# Replacements in a minibinder against a Desmospora activa helix-turn-helix protein

The starting design is a 72-residue minibinder that rests its second and third helices against a helix-turn-helix protein from Desmospora activa.

Target sequence, possibly a single domain: MVEDRDPNQPHSRWTQIYKALADEKRLRILRAIQQGVDTLPALSADIGMPKTTLHHHLTLLRSARLVTMEGSRYRFDQYTWSVCREELEQYLGIESDDVS

Starting design: MSKAEILAKYSIMLARLLVKKYGGSYEEYLKQAEKFIKDSIEEFVELHKDMSEEEVAKANVSNFEIYNKYNQ

Modelled complex:
């Protein structure tokens, strides 16, 4: 059992992930990737966002391990998100019995 | 411009920009920039089509800093 020995380190992956998600534009980018819009030119055309702005947001998402890249295609790392979500819920004392 | 030429050119430009901004080792920044641009090569290819080399490099200083912070 873990007592209060979870100090929530300042550079915790959870903190970085939540910071990366705390932006409406980055959420729109993630949704577009999940819908199959997964290259820089395609994202720019679909969202109407300049490629330089997209690259900035994608760098943040990739650094948080929420997005990976295979060739020229971006992929949402659902495992990273699922682990982060579950761990936050456990830390907050929210017990969820979802079947996903 | 080939992906190899893009990698070489922008690695040098970003390393120089970081030395100018923070001081430190050009050789270390060059190694880091090579990793960053290799991981971002598709983005640099796309940006290079529409922007001057100086504009591409300057627009990517903050992205390079983000990359270094989280990918060592």
């Amino acid at each position: 059992m873990v007592e209060d020995r979870d100090p929530n380190q300042p550079h915790s992956r959870w903190t970085q992930i939540y910071k990366a998600l705390a932006d409406e534009k980055r959420l729109r980018i993630l949704r577009a990737i999940q819908q199959g819009v997964d290259t820089l030119p395609a994202l720019s055309a679909d969202i109407g966002m300049p490629k330089t702005t997209l690259h900035h947001h994608l760098t943040l998402l990739r650094s948080a391990r929420l997005v990976t890249m295979e060739g020229s295609r971006y992929r949402f790392d659902q495992y990273t998100w699922s682990v982060c979500r579950e761990e936050l819920e456990q830390y907050l004392g929210i017990e969820s019995d979802d079947v996903s | 411009m080939s992906k190899a030429e893009i990698l070489a050119k922008y690695s040098i430009m970003l390393a120089r920009l970081l030395v100018k901004k923070y001081g430190g080792s050009y050789e270390e920044y060059l190694k880091q920039a090579e990793k960053f641009i290799k991981d971002s090569i598709e983005e640099f290819v796309e940006l290079h089509k529409d922007m001057s080399e100086e504009e591409v490099a300057k627009a990517n200083v903050s992205n390079f800093e983000i990359y270094n912070k989280y990918n060592q």

Binder helix 2 is rich in acidic residues, with E43 forming a salt bridge to target R62, and E46 and D50 to target K51. Helix 3 lies along the target helix bearing H55, H56 and T59.

All structures and changes in binding described here are computed predictions, not measurements. Each step modifies the template, the best design so far, and is judged against it. Replacements are always in the binder.

## F44→W + N71→L

Predicted affinity decreases sharply. F44 in helix 2 only grazes target H55, as loop residue N71 does target S63 and R65. The variant cannot be placed reliably, and such faint original contacts do not explain why.

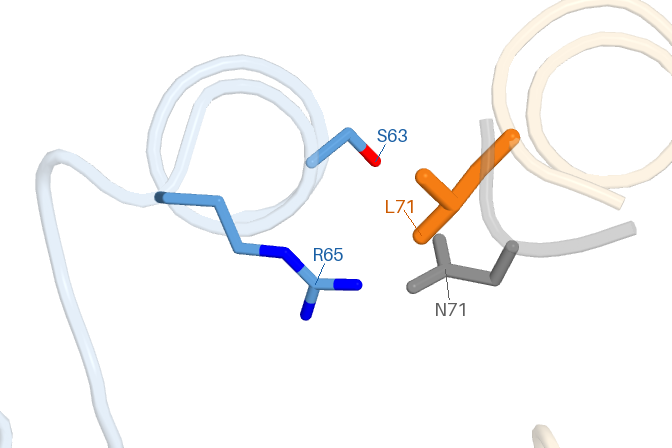
N71→L is overlaid on the template's pose near target S63 and R65, with the old side chain gray, the new one orange and target residues blue. The close-ups each come from a single predicted structure, whose polar contacts are dashed; only those that persist from model to model count as bonds in the text.

## S40→N + E43→F

This pair is predicted to be very damaging, and no dependable pose emerges. In helix 2, S40 is marginal, but E43 packs against target L40, H55, M69 and Y74, pairs with R62 and hydrogen-bonds to Y74. Phenylalanine can make neither polar interaction, a plausible though untested cause.

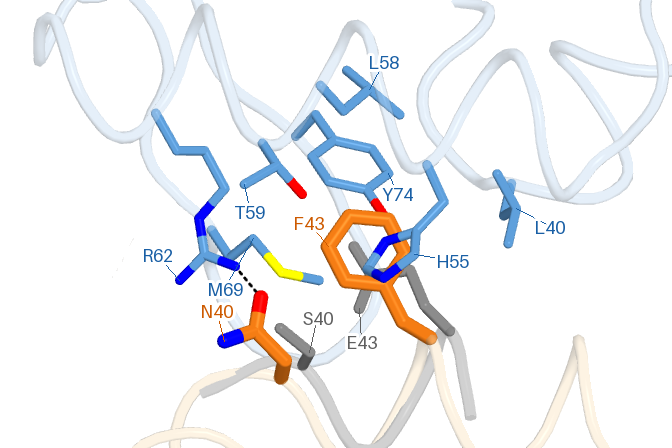
S40→N + E43→F is shown with target L40, H55, R62, M69 and Y74.

## E46→V + L47→H

The variant is a much poorer predicted binder. In helix 2, valine still packs on target L40 and P41 but cannot form the K51 salt bridge. H47 leaves target T52 and hydrogen-bonds to H55, while binder N60 loses its own bond to that histidine. Either replacement could be responsible.

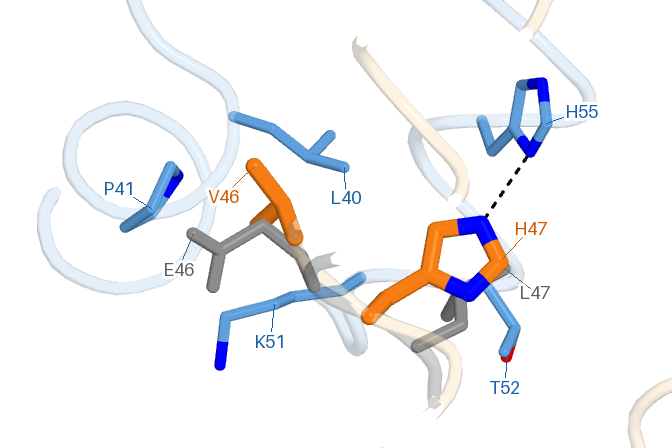
E46→V + L47→H is shown with target L40, P41, K51, T52 and H55.

## N63→E

Predicted affinity decreases. This helix 3 position keeps its hydrogen bond to target H56 and adds one to T59, but its packing shifts from T59 to H55, and binder E43 loses target M69. The longer side chain may fit poorly despite the added bond.

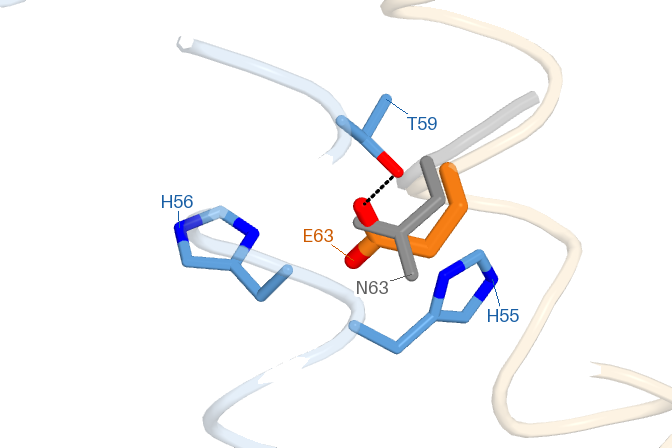
N63→E is shown with target H55, H56 and T59.

## E46→D + Y70→W

The result is a poorer predicted binder. Aspartate preserves the salt bridge to target K51 but no longer reaches L40. In helix 3, tryptophan covers target Q16 and S63 just as tyrosine does. The shorter acid may be the cost, though it is not tested alone.

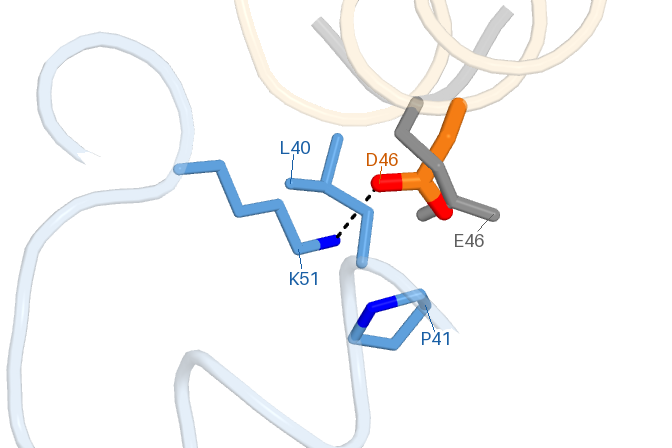
E46→D is shown with target L40, P41 and K51.

## E46→M

This single replacement is predicted to be highly damaging. Methionine retains the packing on target L40 and P41 but gives up the K51 salt bridge. Charge therefore appears important here, consistent with aspartate's pair faring less badly than valine's.

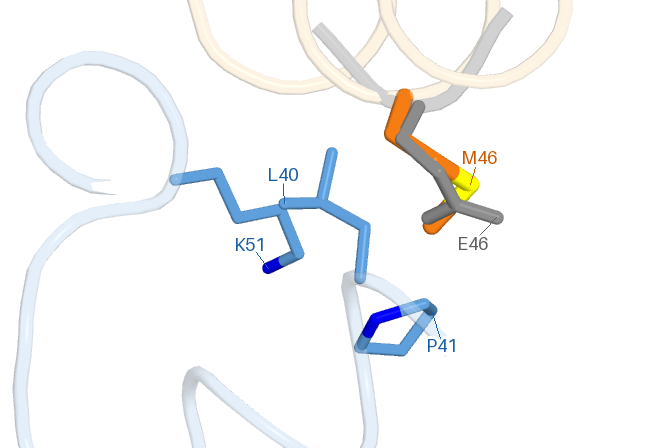
E46→M is shown with target L40, P41 and K51.

## Q32→L

Predicted affinity increases, and L32 enters the template. Neither side chain at this helix 2 position makes lasting contact with the target, so the interface offers no explanation. Leucine might stabilize the binder's own fold.

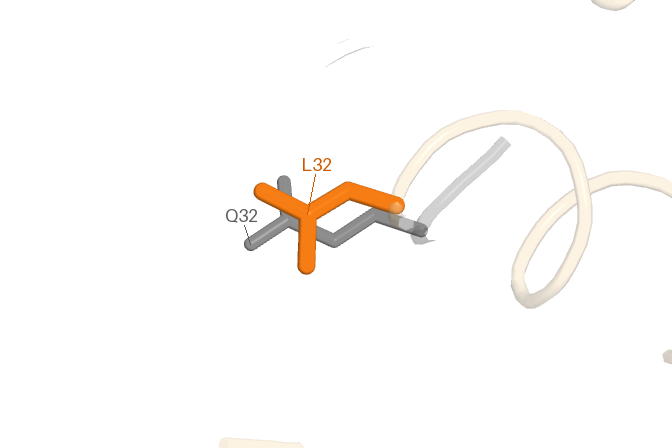
Q32→L is shown with no target residue close enough to draw.

## D50→S + N71→M

Together these are predicted to be damaging. Serine removes the salt bridge from the end of helix 2 to target K51, while methionine adds packing on target R62 and S63. The lost charge pair may outweigh that gain.

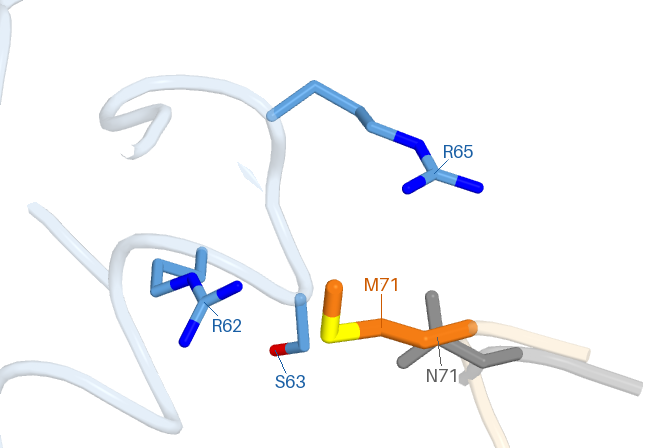
N71→M is shown with target R62, S63 and R65.

## S40→H + N63→T

This variant is a better predicted binder and becomes the template. Where serine scarcely reaches the target, histidine packs on H55, T59 and R62 and hydrogen-bonds to R62. Threonine keeps the bond to target H56 while packing on H55 and T59, and binder I66 gains contact with H56. The pair seems to fill the central interface more snugly, but the credit cannot be divided.

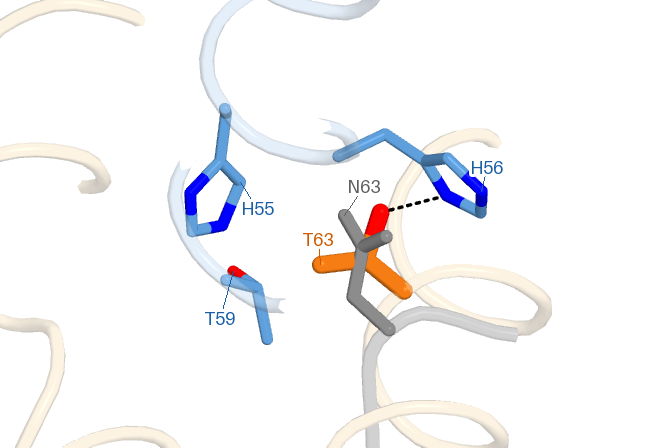
N63→T is shown with target H55, H56 and T59.

## L47→D + S62→N

Predicted affinity decreases steeply, leaving the pose uncertain. L47 packs on target K51 and T52, whereas S62 in helix 3 only brushes H56. Putting a short, charged group in place of leucine's hydrophobic surface is the likelier problem.

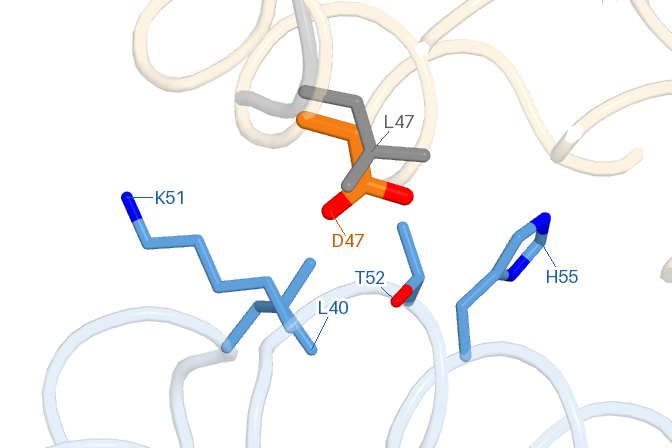
L47→D is overlaid on the template's pose with target L40, K51, T52 and H55.

## T63→Q

Glutamine is predicted to be strongly damaging. The hydrogen bond moves from target H56 to T59, and binder I66 loses its packing on H56. As with glutamate, a longer side chain seems ill suited to this spot.

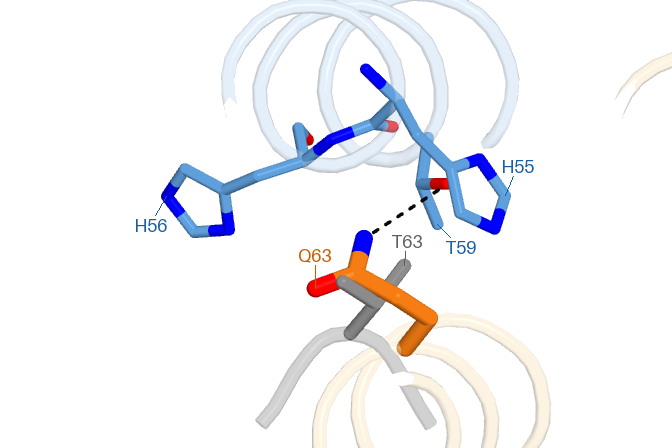
T63→Q is shown with target H55, H56 and T59.

## F36→L + H40→N

The outcome is a far poorer predicted binder with no trustworthy placement. F36 in helix 2 only skims target H55, while H40 supplies central packing and a hydrogen bond to R62. Asparagine may be too small to substitute, although both variants containing it carry another replacement.

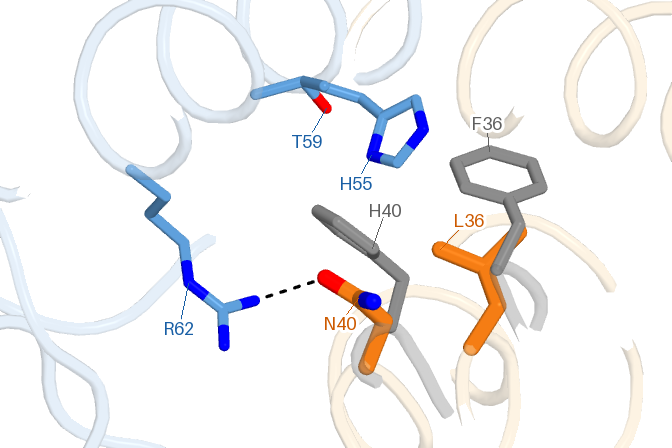
F36→L + H40→N is shown with target H55, T59 and R62.

## N60→E + I66→V

These helix 3 replacements are predicted to be advantageous, and both join the template. Glutamate keeps the hydrogen bond to target H55 and adds packing there. The smaller valine holds target H56 and L60 but releases T59.

Helix 2 also adjusts: F36 packs on target H55, H40 hydrogen-bonds to it, and D39 forms a salt bridge with R62, although E42 loses M69. The benefit may come from this closer seating, for which neither replacement can be singled out.

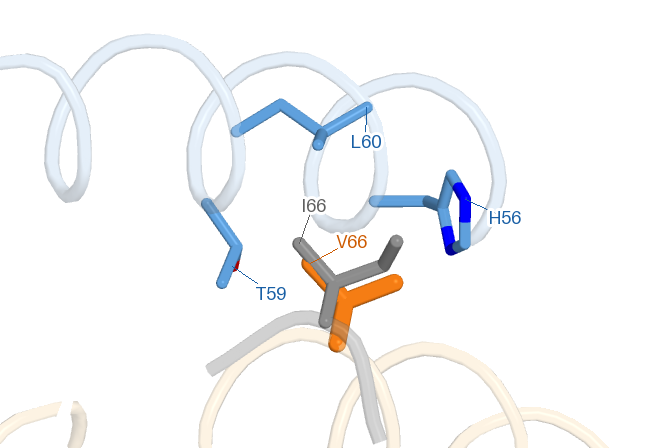
I66→V is shown with target H56, T59 and L60.

## S62→Y + Y67→H

Predicted affinity decreases. Tyrosine at 62 stays as peripheral to target H56 as serine, while histidine at 67, also in helix 3, largely loses the packing on T59. Binder H40 stops packing on target R62 and N71 loses a hydrogen bond to S63, suggesting a looser fit.

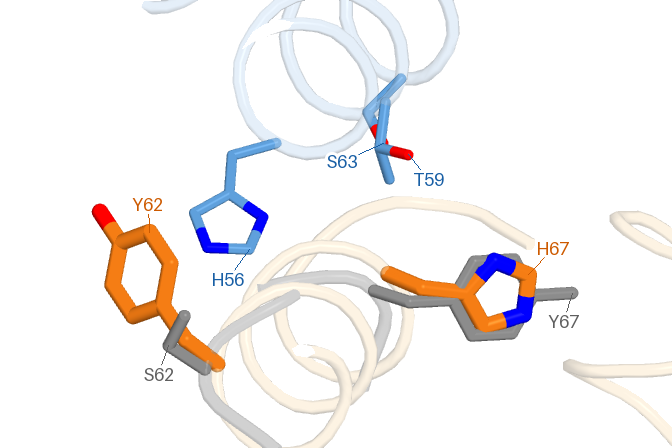
S62→Y + Y67→H is shown with target H56, T59 and S63.

## T63→H

Histidine makes a much poorer predicted binder. It hydrogen-bonds to target H55 and the T52 backbone, but abandons the H56 bond and T59 packing. Binder F36 and Y67 lose their packing on the target too. Once more, a larger residue here appears to disturb its neighbors.

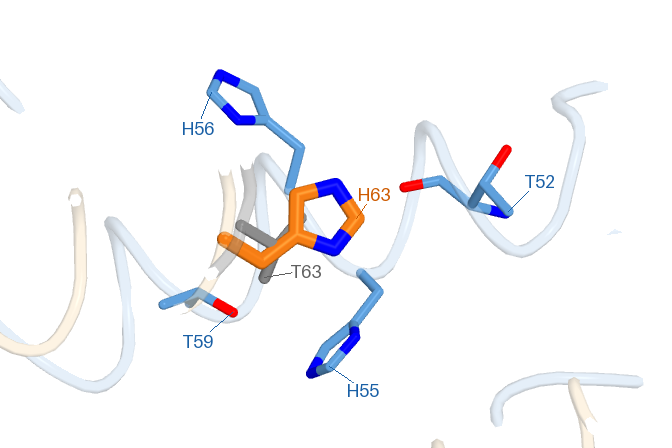
T63→H is shown with target T52, H55, H56 and T59.

## D39→F + V66→F

The predicted damage is large. In helix 2, F39 keeps the backbone hydrogen bond to target R62 but forfeits the salt bridge, and binder H40 loses its hold on that arginine. F66 contacts target H56 and L60, as valine does. Lost charge, added bulk or both could account for the result.

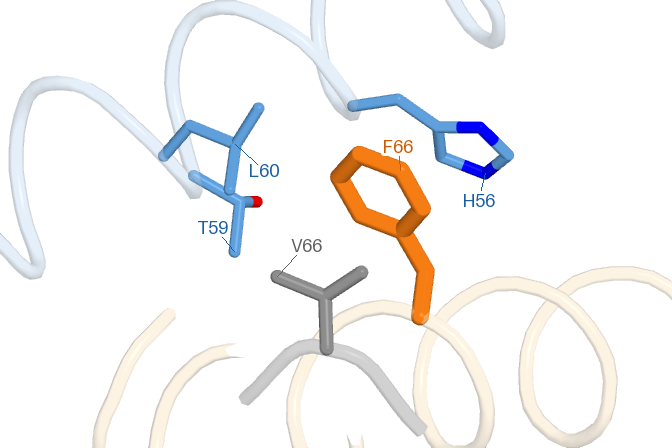
V66→F is shown with target H56, T59 and L60.

## E46→N + N71→F

Predicted affinity decreases greatly, and the model finds no convincing pose. Asparagine lacks the charge to pair with target K51, and phenylalanine cannot make N71's side-chain hydrogen bond to target S63. The result fits the other neutral replacements at 46, though F71 may contribute.

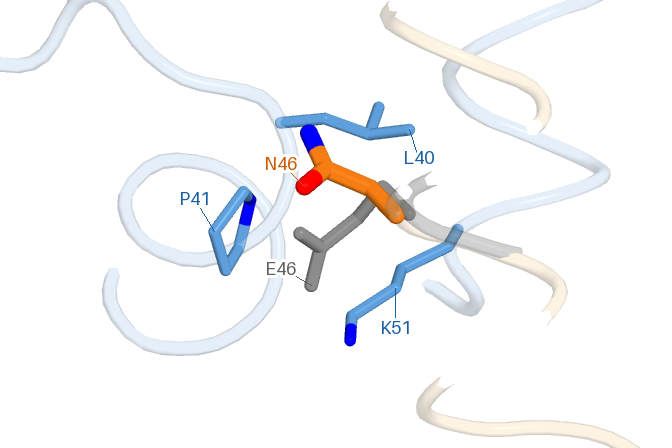
E46→N is overlaid on the template's pose with target L40, P41 and K51.

## The resulting design

The best design combines Q32→L + S40→H + N60→E + N63→T + I66→V. It is a far better predicted binder than the start, with a confidently modelled interface.

Final sequence: MSKAEILAKYSIMLARLLVKKYGGSYEEYLKLAEKFIKDHIEEFVELHKDMSEEEVAKAEVSTFEVYNKYNQ

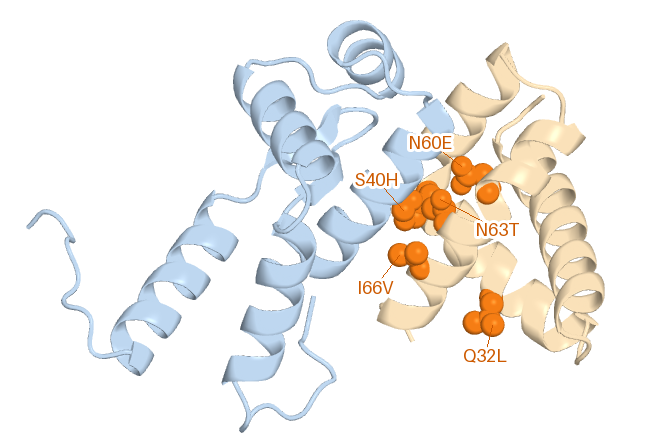
The final complex shows the target in pale blue, the binder in pale orange and the side chains that differ from the start as orange spheres.

## What the target wants

The predictions favor acidic binder residues facing the target's basic ones: D39 and E43 at R62, and E46 and D50 at K51. The evidence is clearest for E46, which supplies both charge and the reach to pack on target L40.

Around target H55, H56 and T59, they favor histidine at binder position 40, glutamate at 60 and a compact threonine at 63. Binder L47, V66, Y67 and Y70 provide the flanking hydrophobic and aromatic packing, and leucine is preferred at 32, away from the interface. Most of these preferences rest on paired replacements and remain tentative.

The changes to avoid, by these predictions, are neutralizing position 46, lengthening or enlarging position 63 and, less certainly, making position 47 polar or trading the interface acids for aromatic rings.